A serine exposed on a helix of the ribonuclease VapC from Actinomycetes stood out in the site studied here, as a small polar residue among methionine, valine and alanine neighbors. The target had this sequence: MPEAVLDNSAYARIRTTPAVRDAVLEYVGSPLHTLRSVLVQRMEIGVSARDVAEYDAGMSVLAGMPVLPQTDAVVAVAHEMQRALVQRGTHRGPKVVDVVIAATALVHDAEVLHYDADYDLIADAEPRLRTRWVVPRGSVA

The binder was a nanobody, numbered sequentially along its chain, that began as: EVQLVESGGGLVQTGDSLRLSCAASGSSVIPNLMAWFRQAPGKQRELVARVNVFGATEYADFAKVRFTISRDTAKQTVYLQMSSLRPEDTAVYYCAVTILFAEYWGQGTQVTVSS

Predicted structure:
């Protein structure tokens, strides 16, 4: 079944941006699609919480998206991706967390559903990575 | 498409017990919150109980002693065990789930408690 990781760039917009909310809800409303999560992505969402109640609510949402394991293969692919970005001179653009998310997605044959141009840079460096803008780039803030 | 299937309502006598069930389907994401609400004739819909994916619960004051909410995550099903029913518990009971901040509602099931 097609699996996706919902990057924080898309996740954070669900509450504030109706077009993103509708796109994500349409994606998860298909029985053919599955959302998964990644440890560092969960932690990035968690650090944004303003208090324990907001933190617990966020973790409750993420618990509905089972974690993709960070195996030795993920470690190797993350370093390969970073090396490829260095070769292109674009390695300072994407956050380290984005590269770890991308590597985890690639190893587990999942796509990254996002609203962050840095994933275009990662995909240029690693064409096997599947990425998708949750809504067209530039269509929302 | 998200679908909620409620069951377990009916006509019972004062003092009886009744168990409501609601199965959620059509989403690849486990609901982060599952809840029961009720609405008596001429009254506003009110929370009865809710449970999150970690099993943490919240009950309305009238439900704390007599009602128990639980969920079976493998079946994506939420239950409301109602004990010591009273005529004032007569209402349409609605299942509600929250997926990614969107709320989905069942059609409701009638519970009628006679004297």
């Amino acid at each position: 079944m097609p699996e996706a990781v919902l990057d924080n760039s898309a996740y954070a917009r669900i509450r504030t941006t109706p077009a993103v909310r509708d796109a994500v809800l349409e994606y998860v409303g298909s029985p053919l699609h599955t959302l998964r999560s990644v440890l560092v992505q969960r932690m990035e969402i968690g650090v944004s919480a303003r208090d324990v109640a907001e933190y617990d609510a966020g973790m409750s949402v993420l618990a509905g998206m089972p974690v993709l394991p960070q195996t030795d293969a993920v470690v190797a692919v993350a370093h390969e991706m970073q090396r490829a970005l260095v070769q292109r001179g674009t390695h300072r653009g994407p956050k380290v967390v984005d590269v770890v998310i991308a590597a985890t997605a690639l190893v587990h044959d999942a796509e990254v559903l996002h609203y962050d141009a840095d994933y275009d840079l990662i995909a240029d460096a690693e064409p096997r990575l599947r990425t998708r803008w949750v809504v067209p780039r530039g269509s929302v803030a | 498409e998200v679908q909620l299937v409620e069951s377990g309502g009916g006509l019972v006598q004062t003092g009886d017990s009744l168990r409501l069930s609601c199965a959620a389907s059509g989403s690849s994401v486990i609901p982060n919150l599952m809840a029961w609400f009720r609405q008596a004739p001429g009254k506003q819909r009110e929370l009865v109980a809710r449970v999150n994916v970690f099993g943490a619960t919240e009950y309305a004051d009238f439900a704390k002693v007599r009602f128990t909410i639980s969920r079976d995550t493998a079946k994506q099903t939420v239950y409301l065990q109602m004990s010591s029913l009273r005529p004032e518990d007569t209402a349409v009971y609605y299942c509600a789930v929250t997926i990614l901040f969107a709320e989905y509602w069942g059609q409701g099931t009638q519970v009628t408690v006679s004297s």

All structures and outcomes were computed, so every change in binding described here is a prediction and not a measurement.

In the starting model, the binder's CDR1 reached from target V28 and H33 to the helix carrying that serine, S60. CDR2 lay against target M59, S60 and A63, while CDR3 placed L100 on target L25 and V28, and F101 among target Y11, I14, R15 and V61. In each round a script mutated the parent sequence, meaning the best design so far.

The first round, V29->L/F54->L, was predicted to weaken binding. In the parent, V29 of CDR1 sat among target V28, L35, G64 and M65, and F54 of CDR2 covered target M59, S60 and A63. The variant could not be placed reliably, so its contacts offered no explanation.

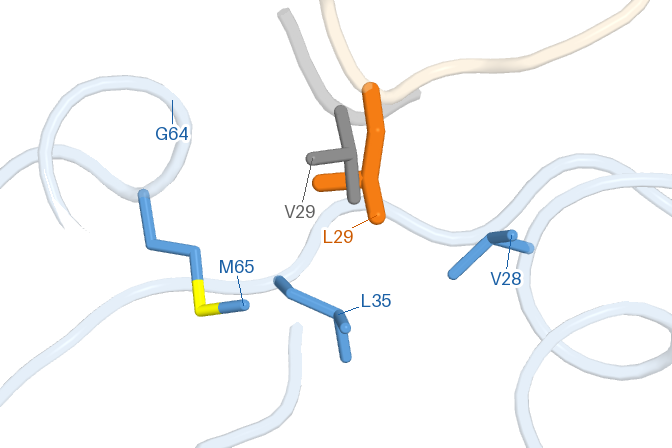
Binder V29->L beside target V28, L35, G64 and M65, with the old side chain gray, the new one orange and target residues blue. Here and below, any dashes link polar atoms that lie close in one sampled model; the discussion ignores those that don't recur across predictions.

In round two, V29->L/N52->D was computed to be neutral, and the parent stayed. The leucine kept target V28, L35 and M65 but not G64, while the aspartate in CDR2 gave up only a marginal contact with target S60.

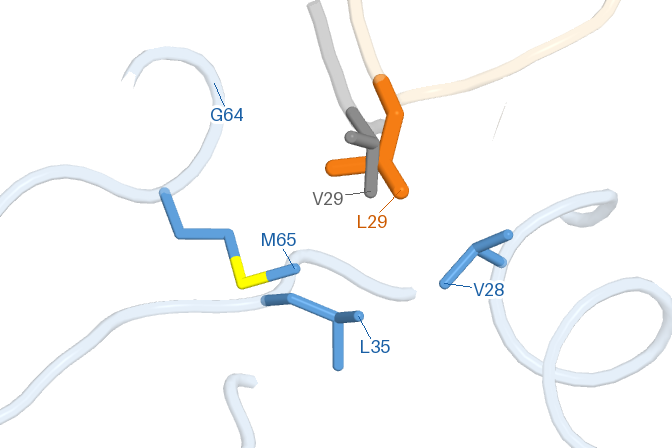
Binder V29->L among target V28, L35, G64 and M65.

With S28->T/V53->L/A102->V in round three, the modelled interface improved. Binder T28 retained the serine's hydrogen bonds to the backbone of target V28 and H33 and, with an extra methyl group, also rested against target P31 and H33. Binder L53 made a backbone hydrogen bond to target S60, and V102 in CDR3 reached target R21 as well as L25. Any of these gains may have contributed, and all three mutations were carried forward.

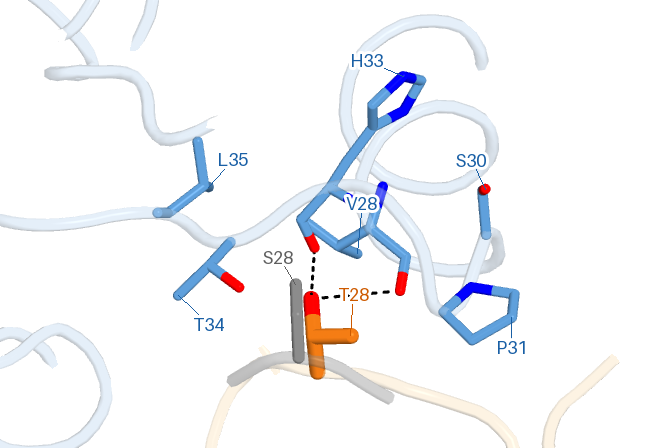
Binder S28->T with target V28, P31, H33 and T34.

Round four, V29->L/N32->E/F54->L, was predicted to boost binding greatly and supplied the next parent sequence. Binder L29 lay on target V28, G64 and M65, and L54 on target M59 and S60. In CDR1, E32 contacted target S60 and V61 just as the asparagine had, so its contacts did not explain the gain. Since the same two leucines had fared poorly in round one, their effect probably depended on E32 or on the round-three mutations.

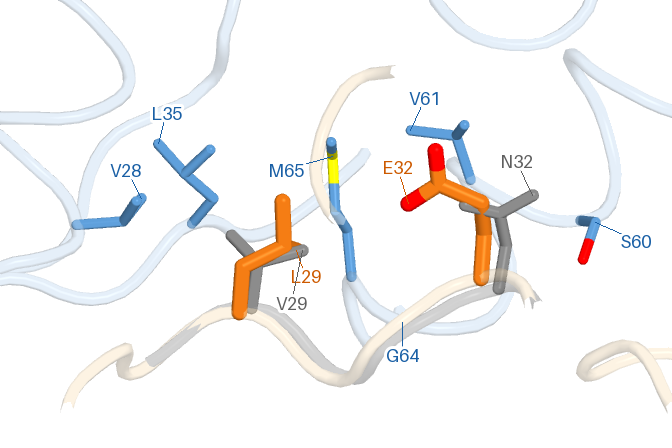
Binder V29->L/N32->E with target V28, S60, V61, G64 and M65.

N52->M/L53->V, in round five, was computed to be unfavorable. Methionine only grazed target S60, where asparagine had rested, and the backbone hydrogen bonds from binder positions 32 and 53 to that serine disappeared. Binder L54 also moved from target M59 and S60 to A63, suggesting that CDR2 had slipped along the helix.

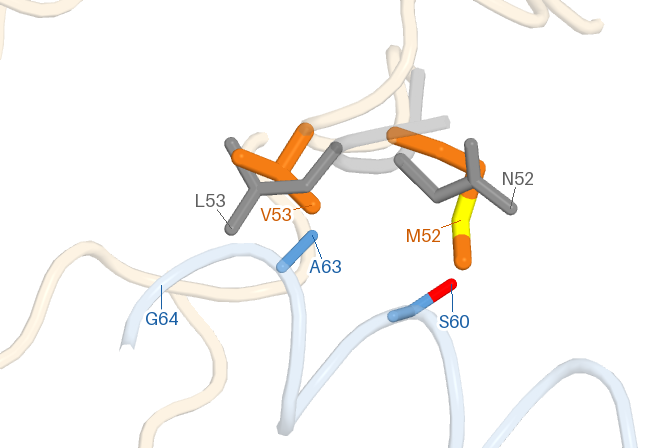
Binder N52->M/L53->V near target S60, A63 and G64.

Round six introduced G26->I/N52->Y/L100->T, which was predicted to diminish binding sharply. No dependable binding arrangement emerged. Binder L100 had occupied a hydrophobic patch of target I14, V24 and L25, which a shorter, polar threonine might fill poorly, although the added bulk at binder positions 26 and 52 could also have been responsible.

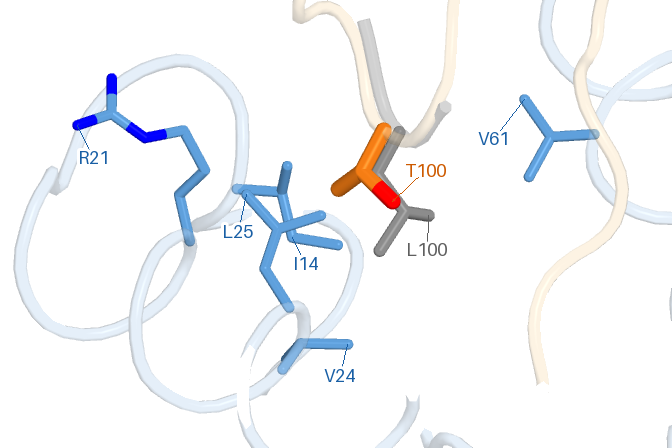
Binder L100->T, overlaid on the parent's pose, with target I14, V24 and L25.

In round seven, L29->R/E32->N/I99->V was predicted to be very harmful. The variant's position on the target was uncertain. One plausible cause was the arginine's charge among the nonpolar side chains of target V28 and M65, but the binder had also lost E32 and shortened I99, which had only brushed target L25.

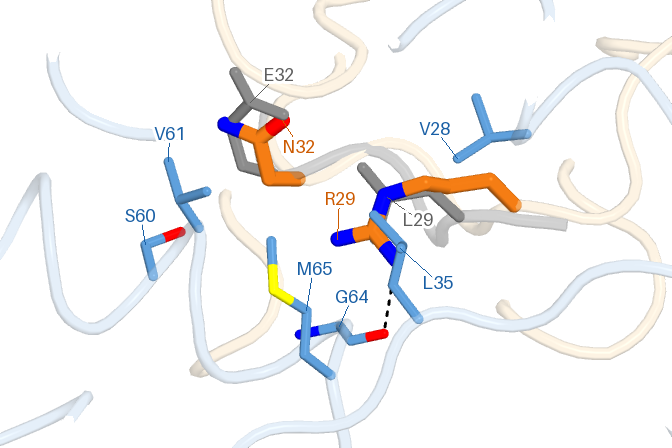
Binder L29->R/E32->N with target V28, S60, V61 and M65.

The modelled interface deteriorated markedly with L29->I/L54->T/Y104->L in round eight. Isoleucine still found target V28 and M65, but threonine lost the leucine's hold on target M59 and S60, and binder position 104 lost a faint contact with target L25. Binder N52 and L53 also gave up interactions with target S60. A loosened CDR2 apparently outweighed new hydrogen bonds to target G29 and T34.

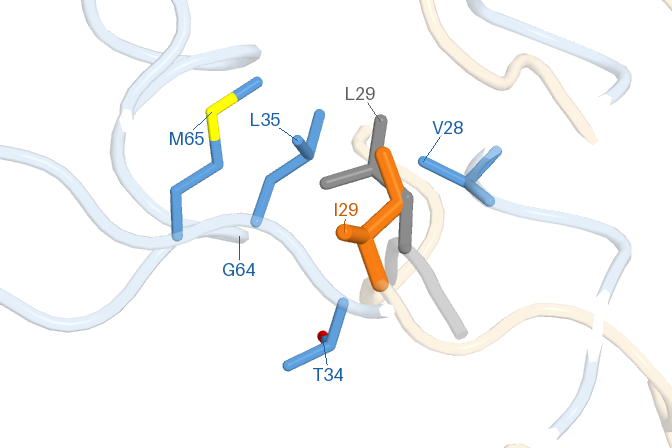
Binder L29->I among target V28, L35, G64 and M65.

Round nine, N52->F/I99->T/L100->I, was computed to be strongly unfavorable, and it yielded no trustworthy complex. Phenylalanine may have crowded target S60, or the branching of isoleucine close to the backbone may have suited target I14, V24 and L25 less well than leucine. Neither effect could be separated from that of the threonine.

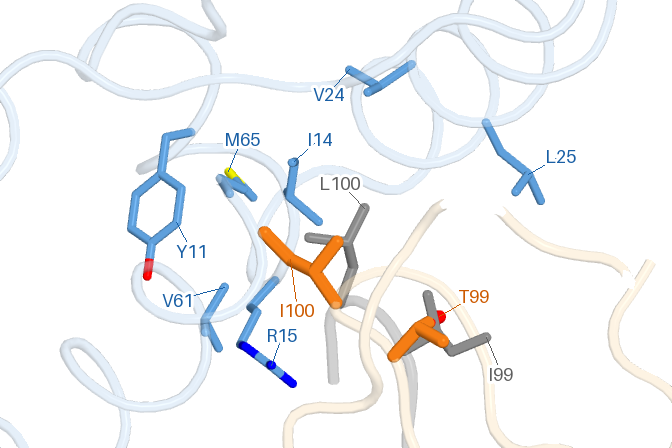
Binder I99->T/L100->I near target I14, V24 and L25.

T28->F/E32->Y, in round ten, was predicted to weaken binding severely. Without a reliable model, the cause could only be inferred from the parent. Phenylalanine lacked the hydroxyl with which T28 had bonded to the target backbone, and tyrosine brought a large ring to the position facing target S60 and V61.

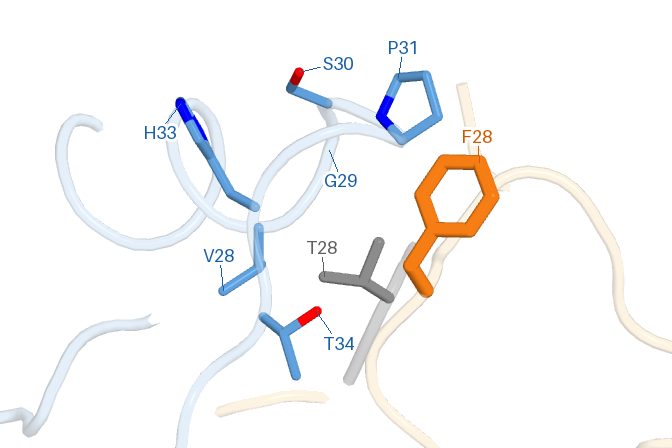
Binder T28->F beside target V28, P31, H33 and T34.

For round eleven, L53->K/L54->K/F101->V, the computed effect was highly unfavorable, and the binder had no well-defined placement. Two charged side chains replaced leucines that had lain on target A63 and M59, while valine was probably too small to span target Y11, I14, R15 and V61 as the phenyl ring had.

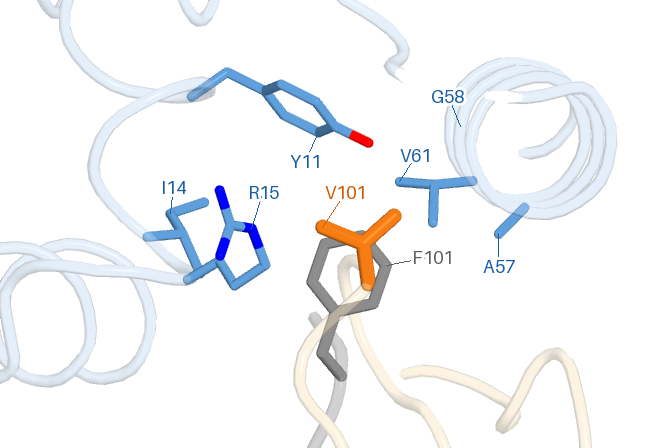
Binder F101->V with target Y11, I14, R15 and V61.

In round twelve, E32->N/N52->D was predicted to diminish binding. Binder N32 kept its backbone hydrogen bond to target S60 and its contact with V61, but no longer nestled against the serine, and binder I30 left target G64. The aspartate met target S60 as before, which made the shortening at position 32 the likelier cause.

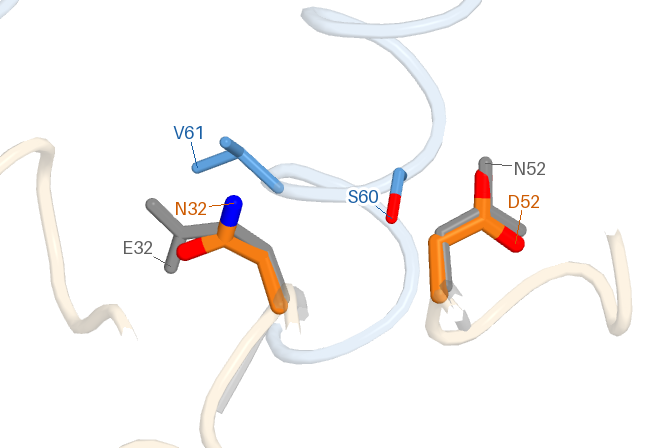
Binder E32->N/N52->D beside target S60 and V61.

Round thirteen brought G26->D/S27->R, and the modelled interface deteriorated badly. Both CDR1 positions had been peripheral, yet their neighbor T28 lost its hydrogen bonds to target V28 and its contact with P31. Replacing a flexible glycine, or adding charges, may have reshaped the loop. The round-four design remained the parent.

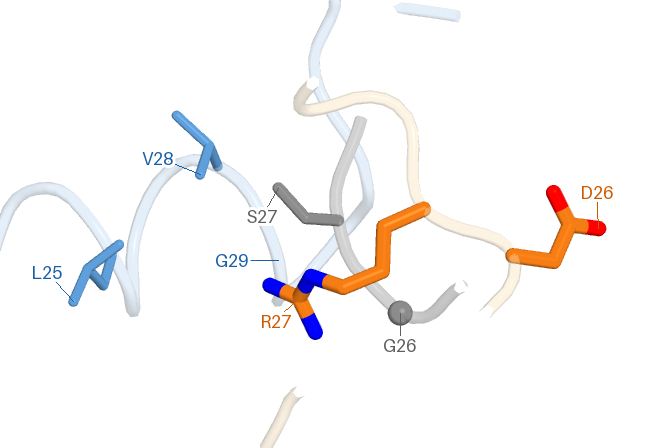
Binder G26->D/S27->R near target L25, V28 and G29.

I30->N/N52->D, in round fourteen, was predicted to strengthen binding, and both mutations were adopted. The asparagine in CDR1 gave up the isoleucine's contact with target G64, while the aspartate stayed against target S60. No new contact accounted for the improvement, and neither mutation could be credited alone.

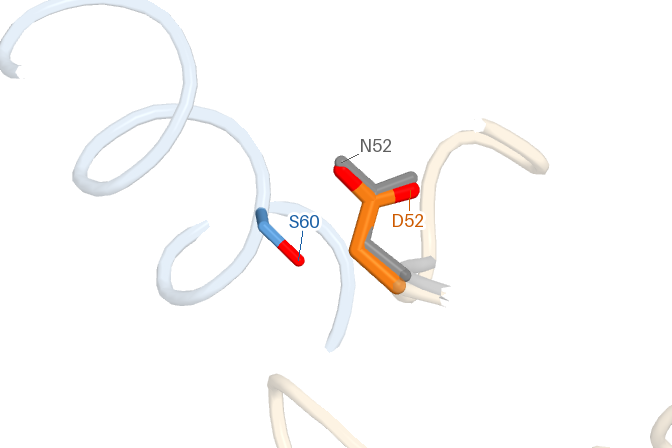
Binder N52->D beside target S60.

In round fifteen, E32->N/L53->V was predicted to be very harmful. Both shorter side chains withdrew from target S60, and position 53 lost its backbone hydrogen bond to it. Binder D52 and L54 also left the serine, with L54 shifting to target A63 as in round five, which had included the same valine.

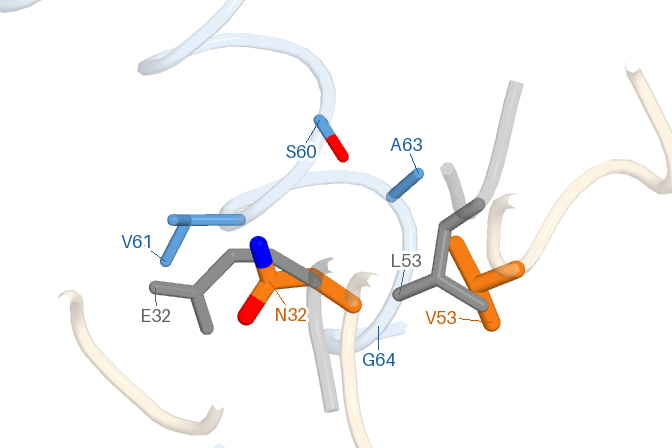
Binder E32->N/L53->V with target S60, V61, A63 and G64.

Round sixteen, L54->F/L100->V/F101->H, was predicted to weaken binding greatly and gave no credible docking geometry. Valine may have fallen short of target I14, V24 and L25, and histidine offered a more polar ring to target I14 and V61. Phenylalanine at binder position 54 had been accommodated earlier, but a contribution from it could not be excluded.

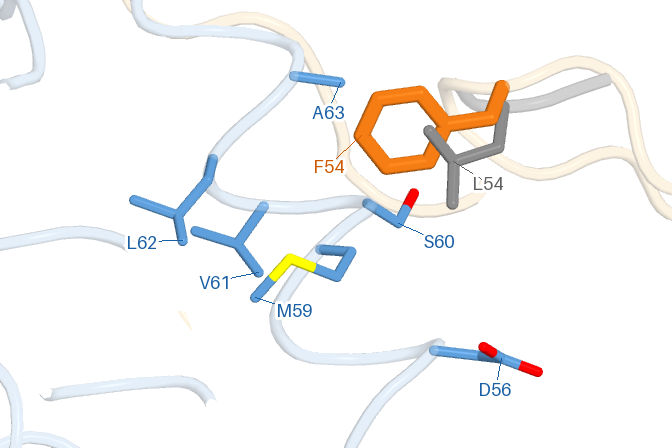
Binder L54->F, overlaid on the parent's pose, with target M59, S60 and A63.

The best design was therefore that of round fourteen, which carried S28->T/V29->L/I30->N/N32->E/N52->D/V53->L/F54->L/A102->V and was predicted to bind far better than the starting nanobody: EVQLVESGGGLVQTGDSLRLSCAASGSTLNPELMAWFRQAPGKQRELVARVDLLGATEYADFAKVRFTISRDTAKQTVYLQMSSLRPEDTAVYYCAVTILFVEYWGQGTQVTVSS

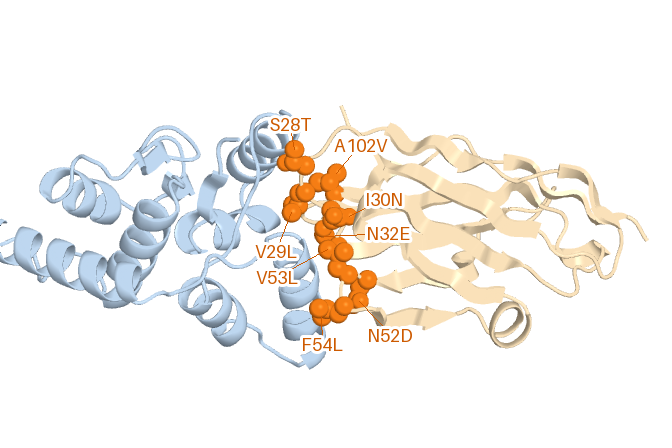
The final complex, with the target pale blue, the binder pale orange and side chains that differ from the start as orange spheres.

The predictions favored a binder that engaged three neighboring areas, although the grouped mutations left each individual preference an inference. Around target V28, P31 and H33, they favored a small hydroxyl-bearing residue, threonine, at binder position 28, with an aliphatic residue at 29 against target V28 and M65. Around target S60, they favored glutamate at binder position 32 and leucine at 53, both hydrogen bonding through their backbones, together with a compact aspartate at 52 and a leucine at 54 that reached target M59. On the largely hydrophobic surface of target I14, V24, L25 and V61, the best design presented leucine at 100, phenylalanine at 101 and valine at 102.

The predictions disfavored combinations that put bulky residues at binder positions 28 or 52, placed positive charge at 29, 53 or 54, replaced G26, reverted E32 to asparagine or L53 to valine, or made L100 or F101 smaller or more polar.